# Reading a minibinder interface one mutant at a time

The target is a bacterial EthD domain-containing protein.

Target sequence: MHSIVFIFKRHAELTLEEFYHHYEHVHGPIARQLPGLVEYRQHPVREAGSGDGDYADKLQGYDAISTYTFESAEAAAVAWTSETGKILDDDTLRMLDVSTMITMPVTIRTVFTQS

Starting minibinder sequence: DESSEEEKEKIKRLLVEQFIRLFKRVDRAVEESSSDGDDDDDDDDLDQLIALFLRNFQIFLAIYKELD

The two are predicted to dock like this:
Amino acid sequence: MHSIVFIFKRHAELTLEEFYHHYEHVHGPIARQLPGLVEYRQHPVREAGSGDGDYADKLQGYDAISTYTFESAEAAAVAWTSETGKILDDDTLRMLDVSTMITMPVTIRTVFTQS
Amino acid sequence: DESSEEEKEKIKRLLVEQFIRLFKRVDRAVEESSSDGDDDDDDDDLDQLIALFLRNFQIFLAIYKELD
């Protein structure tokens, strides 16, 4: 398994509402079509509610976290260089601030999930 | 084995080709930014394109090293 995390702010021209809509309904459907994709998760940062107290301040203006998992490093290379990967890069430029995006390789482990 | 090494070499070429494509896109954007006076949006767009190039370079380099 080959997993990558992206942490990003929305594009400066988007309102938060426009960003949430675009992320789910435009970017997500493109990303889903990447060849060799095993799992793709979106984690839009939600507005803080009652009980969120102290940790609501800690994202410092970041709006979302995406995770991509591929079967292998080879599969990831094929995906990123594919036509879908190129279209996704163009959509990335429309949706988010690439200059402040954080990218890191990760291992994803599910230690517990309640079915 | 020879078939596995051939597949790795194909993937390395795809990564290099994509890198060159992105570099040429940056190079073209730099030329357009400097040749005819400025749109206000051109500098921000160029900075974002360079950031995309650098992100892709980091990902491709990590994959390239793993294939080695």

All structures and binding changes here are a computer model's predictions, not laboratory measurements.

## 1. What does Q18D do to binding?

Q18 sits on the binder's first helix and rests against the target's T81. The mutation swaps a neutral amide for a shorter, negatively charged side chain.

Result: Q18D is predicted to weaken binding sharply, and the starting design remains the current lead. The mutant has no reliable bound arrangement, so there are no new contacts to read. One possibility is that a carboxylate pressed against T81 gives up water without gaining a good partner.

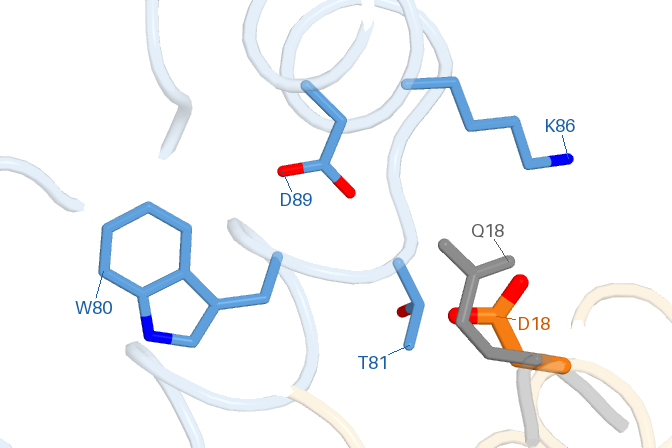
Q18D is overlaid on the starting pose near the target's W80, T81, K86 and D89, with the old side chain gray, the new one orange and target residues blue. Throughout, dashed lines are the polar contacts of just the one model drawn; the discussion ignores those that don't recur across predictions.

## 2. How does Q48I compare with the current lead?

Q48, on the second helix, lies against the target's D97 and V98. It hydrogen-bonds to D97, S99 and the backbone of V98. Isoleucine offers a branched hydrocarbon in its place.

Result: Predicted binding is much weaker, so Q48 stays. The model cannot place this mutant on the target with confidence. Isoleucine's side chain can neither donate nor accept hydrogen bonds, and it probably leaves this polar patch unsatisfied.

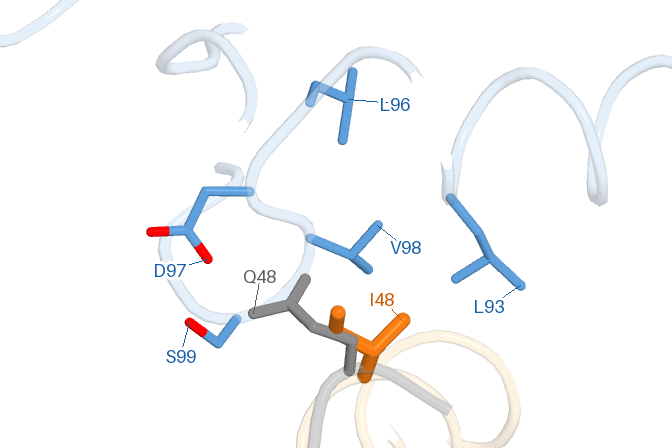
Q48I is shown with the target's L93, L96, D97, V98 and S99.

## 3. What happens with I59T?

I59, also on the second helix, packs against the target's strand residues F6 and T103. Threonine keeps the branched shape but is smaller and carries a hydroxyl.

Result: The mutation is predicted to weaken binding and is dropped. T59 only grazes the target's W80. Farther along the helix, the binder's I63 loses the target's A73 and A76, and its E66 loses A73. The nonpolar bulk of isoleucine seems to help seat this whole stretch.

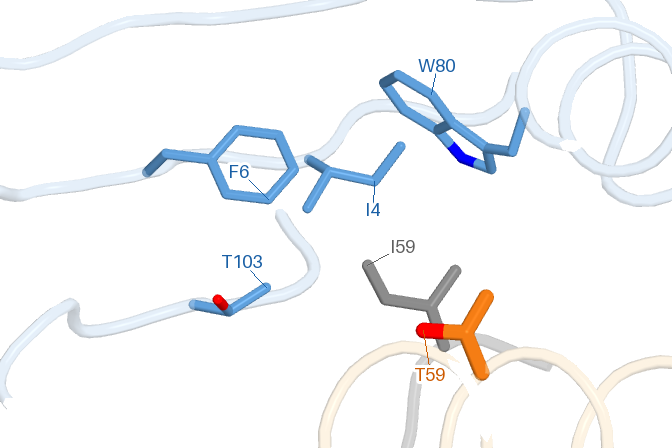
I59T is shown with the target's I4, F6, W80 and T103.

## 4. What is the effect of I11H?

I11, early in the first helix, leans on the target's E74. Histidine puts a flat, polar ring there.

Result: A large loss of binding is predicted, and I11 is retained. No dependable pose emerges to show why. Histidine might look like a partner for glutamate, but it is mostly uncharged at neutral pH, and isoleucine may simply fit the carbon portion of E74 better.

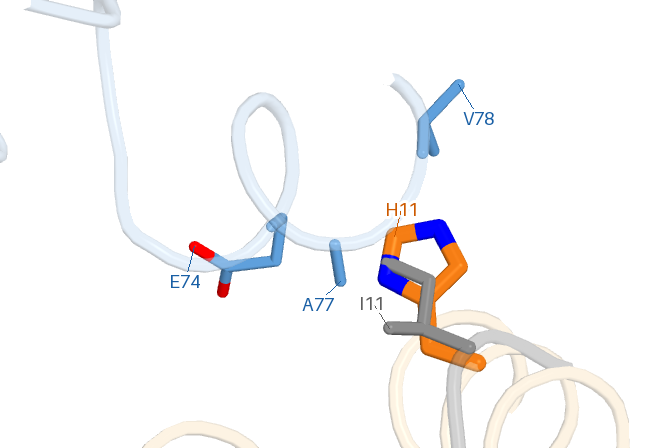
I11H is overlaid on the starting pose beside the target's E74, A77 and V78.

## 5. How does L67I fare?

L67, near the end of the second helix, also touches the target's E74. Isoleucine has the same atoms as leucine but branches closer to the backbone.

Result: L67I is predicted to strengthen binding, and this mutant becomes the current lead. I67 still packs against E74, while over on the first helix Q18 gains a hydrogen bond to the backbone of the target's W80. The new shape may let the binder settle a little differently, though the local contacts alone do not explain the gain.

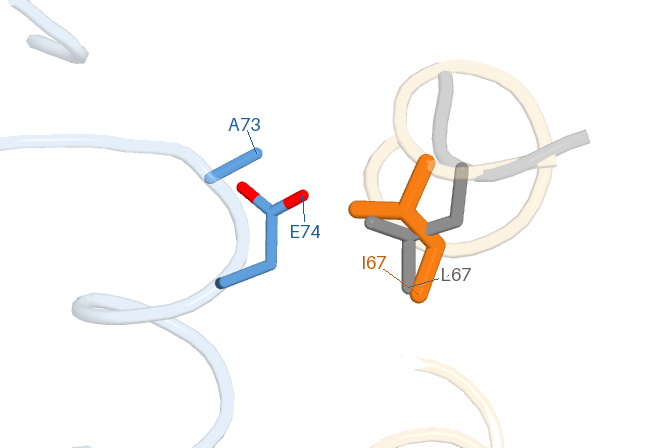
L67I is shown with the target's A73 and E74.

## 6. What do R55H and N56K do together?

These positions are neighbors on the second helix. In the current lead, R55 forms a salt bridge with the target's D89 and touches its M101, while N56 only brushes D89. The pair of mutations shifts the positive charge along by one residue.

Result: Predicted binding strengthens, and both mutations join L67I in the current lead. K56 now packs against D89 and takes over the salt bridge. H55 keeps the M101 contact and adds hydrogen bonds to the target's T103 and the backbones of V98 and M101.

This looks like a division of labor, with lysine pairing with the acid and histidine serving the polar groups nearby. Neither mutation is tested alone, so the credit belongs to the pair.

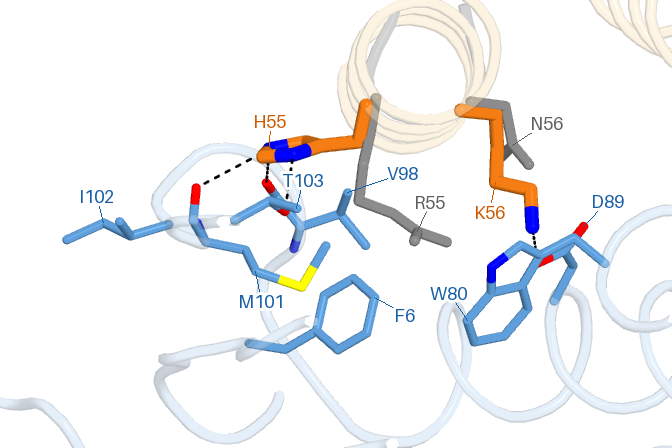
R55H and N56K are shown with target residues including D89, V98, M101 and T103.

## 7. What does L14A change?

L14, on the first helix, makes only glancing contact with the target's T81. Alanine trims it to a methyl group.

Result: Binding is predicted to stay about the same, and the current lead keeps L14. A14 packs against T81 despite its size, which suggests that leucine's extra carbons add little here.

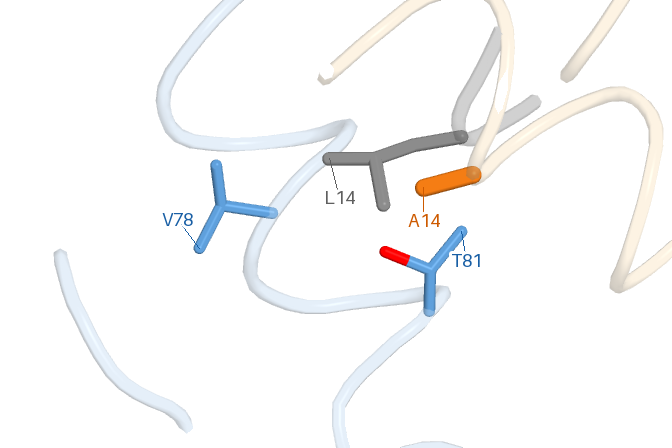
L14A is shown with the target's V78 and T81.

## 8. How do L22A and I63R fare as a pair?

L22, on the first helix, has no consistent contact with the target. I63, on the second, covers the target's A73, A76 and A77. One mutation removes bulk, and the other brings in a long, charged side chain.

Result: The pair is predicted to weaken binding severely and is discarded. The model finds no convincing way to dock this mutant. A patch of alanines offers nothing to balance arginine's charge, making I63R a plausible cause, but losing L22 could also loosen the binder's own fold.

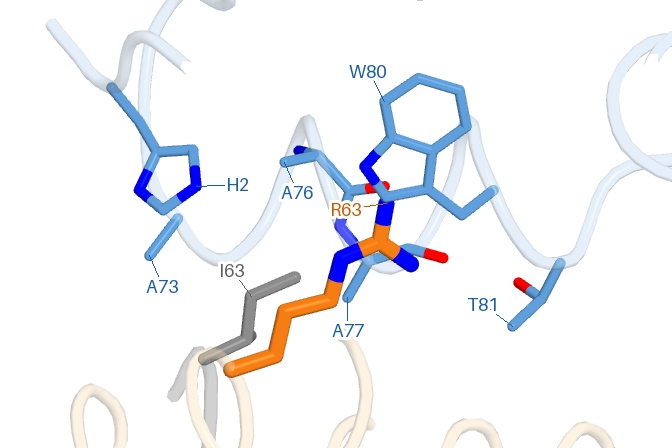
I63R is overlaid on the current lead's pose near target residues including A73, A76 and A77.

## 9. What happens with Q18T?

In the current lead, Q18 touches the target's T81 and K86. Threonine is shorter, branched and also uncharged.

Result: Q18T is predicted to strengthen binding and is carried into the current lead. T18 packs against T81 alone, and the binder's K56 loses its packing against the target's D89 while keeping the salt bridge.

The contacts do not account for the gain, though a compact side chain may suit T81 well. Since threonine and aspartate are both short, the earlier trouble with Q18D more likely reflects charge than length.

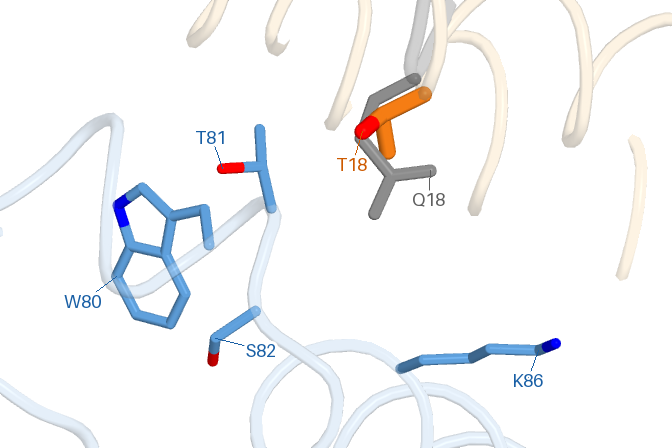
Q18T is shown with the target's W80, T81, S82 and K86.

## 10. What is the combined effect of L14Y and Q48D?

L14 now rests against the target's T81, and Q48 still hydrogen-bonds to D97, S99 and the V98 backbone. This mutant puts an aromatic ring at the first position and an acid at the second.

Result: Predicted binding weakens, so neither mutation is kept. Y14 maintains the T81 contact, and the binder's I63 picks up the target's H2. D48, however, loses glutamine's hydrogen bonds and sits near the target's D97, another negative charge. Those lost bonds, which isoleucine could not make either, are a likely cause along with repulsion, but tyrosine may share the blame.

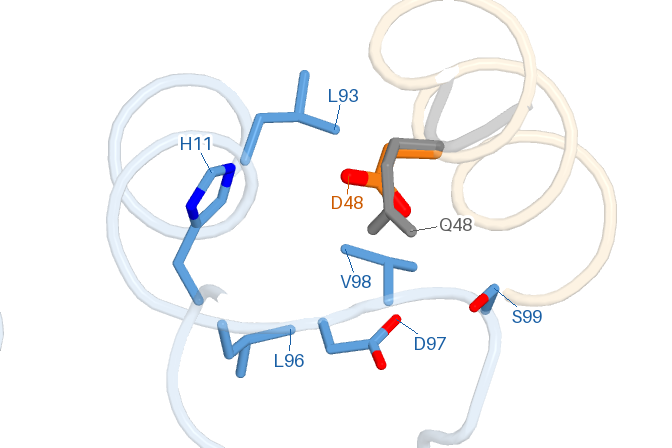
Q48D is shown with target residues including D97, V98 and S99.

## 11. How does D41K affect binding?

D41 lies in an acidic run at the start of the second helix and has no lasting contact with the target. Lysine reverses its charge.

Result: The prediction shows no real change in binding, and D41 stays. K41 does form a salt bridge with the target's E13. At an exposed edge, such a pairing may barely repay the cost of displacing water and restraining a flexible side chain.

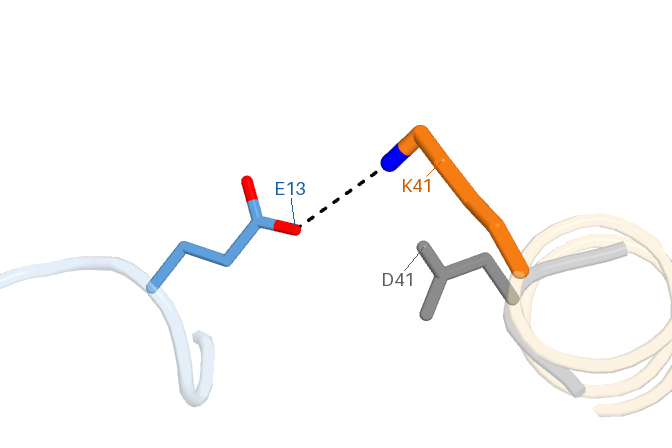
D41K is shown with the target's E13.

## 12. What if L14A and D41K are combined?

Both mutations return, now together on the current lead, where L14 touches the target's T81 and D41 has no regular partner.

Result: Predicted binding again holds roughly level, leaving the current lead in place. A14 keeps the T81 contact, K41 pairs with the target's E13, and the binder's R21 gains contact with the target's K86. These seem to be peripheral changes that add up to little.

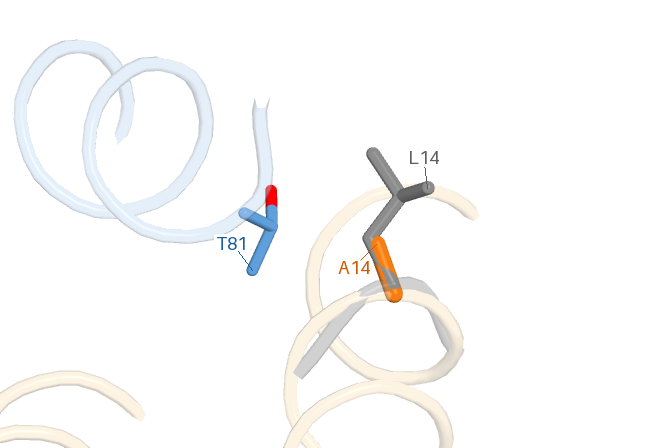
L14A is shown with the target's T81.

## 13. What does A51E do?

A51, on the second helix, sits against the target's V98 and S99. Glutamate adds both length and negative charge.

Result: A51E is predicted to leave binding essentially unchanged and is not adopted. E51 touches the same two residues, while the binder's Q48 loses its hydrogen bond to S99. There appears to be room for a longer side chain here, and that particular bond may be dispensable while Q48 keeps its others.

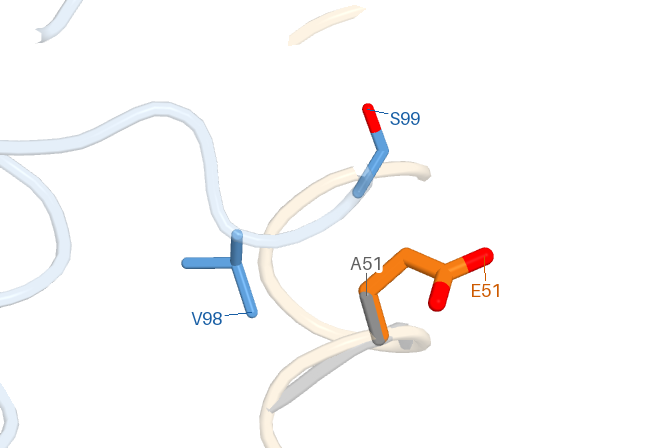
A51E is shown with the target's V98 and S99.

## 14. How do V30G and L61V compare with the current lead?

V30 is on the first helix and L61 on the second, and neither regularly touches the target. Both mutations shrink a nonpolar side chain.

Result: Little difference in binding is predicted, and the current lead stands. Neither new residue engages the target, which probably explains the indifference. Glycine and valine are relatively poor helix formers, so the binder's own stability remains a separate question.

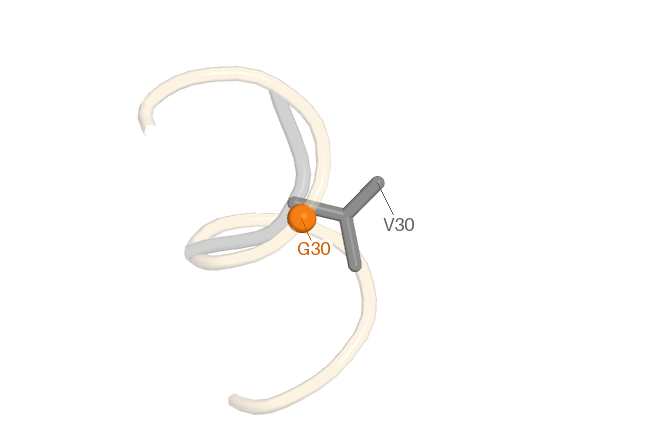
V30G is shown with no target residue close enough to draw.

## 15. What happens with L49N and I67R?

On the second helix, L49 just skims the target's L93, and I67 packs against its E74. Both nonpolar residues become polar, and one gains a positive charge.

Result: Predicted binding falls steeply, and both mutations are rejected. No trustworthy pose remains. Arginine could in principle pair with E74, but this spot may need the compact nonpolar shape of leucine or isoleucine. Asparagine at 49 could also unsettle the helix, and the two effects cannot be separated.

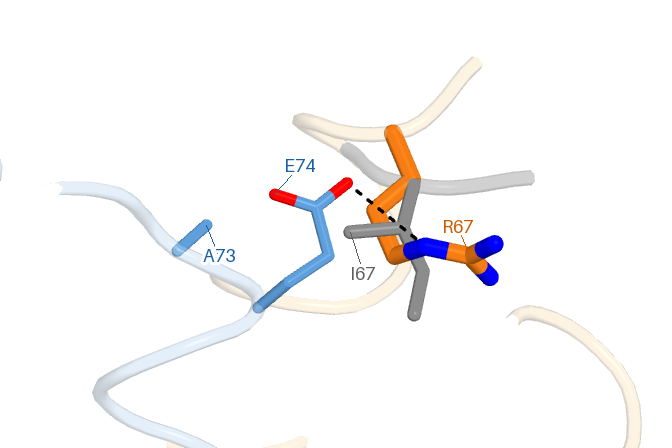
I67R is shown with the target's A73 and E74.

## 16. What is the effect of E17K?

E17, on the first helix, has no persistent contact with the target. Lysine switches it from negative to positive.

Result: Binding is expected to be about the same, so E17 remains. K17 finds no steady partner either, suggesting that the target is largely insensitive to charge at this position.

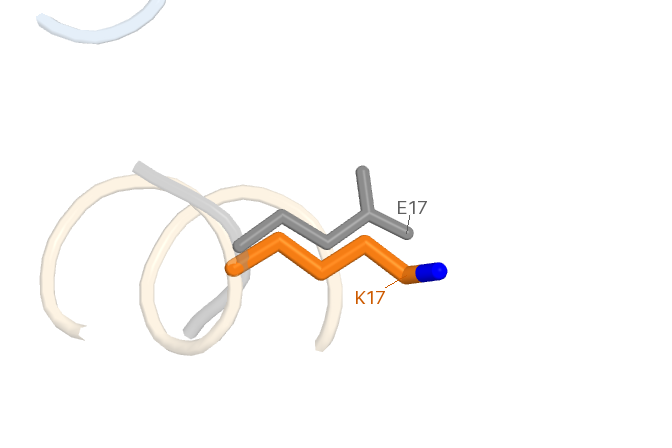
E17K is shown with no target residue close enough to draw.

## 17. How does K56F fare?

K56, on the second helix, forms a salt bridge with the target's D89. Phenylalanine replaces the charge with an aromatic ring.

Result: K56F is predicted to weaken binding, and lysine stays. F56 packs against the target's W80 and D89, but the salt bridge is gone. The binder's L52 trades the target's D89 for V98, and its I63 gains the target's H2. The added packing apparently cannot make up for leaving D89 without its positive partner.

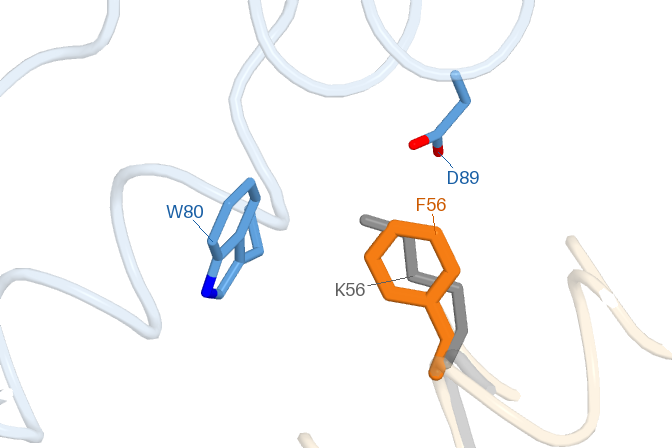
K56F is shown with the target's W80 and D89.

## The best design

The best design carries Q18T, R55H, N56K and L67I. It is predicted to bind far more strongly than the starting design, with a confidently modelled interface.

Final sequence: DESSEEEKEKIKRLLVETFIRLFKRVDRAVEESSSDGDDDDDDDDLDQLIALFLHKFQIFLAIYKEID

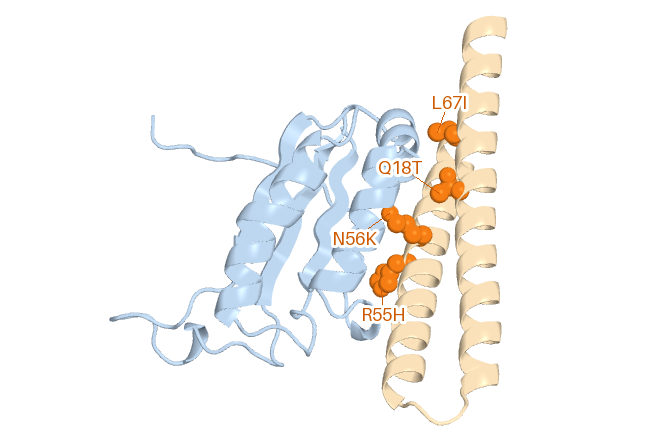
The final complex has the target in pale blue, the binder in pale orange and the mutated side chains as orange spheres.

## What this target wants from a binder

The predictions favor a nonpolar face built on isoleucines. The binder's I59 meets the target's I4, F6 and T103, and I63 covers A73, A76 and A77. I11 and I67 both lean on the target's E74. The binder's L15, L52 and F60 add packing against the target's A77, L93 and W80, respectively, though none was varied.

Beside that face, the model prefers well-matched polar groups. Glutamine at binder position 48 hydrogen-bonds to the target around D97, and histidine at 55 reaches the M101 backbone and T103. Lysine at 56 pairs with the target's D89, as the untested R25 does with D90. Position 18 does best with a small, neutral threonine against the target's T81.

The predictions argue against polar replacements at 11 and 59, an acid at 18, and nonpolar replacements at 48 and 56. Aspartate at 48 and arginine at 63 or 67 are also suspect, although each appears only in a double mutant. The substitutions tried at 17, 30, 41, 51 and 61, like alanine at 14, make little predicted difference, even when they add a salt bridge.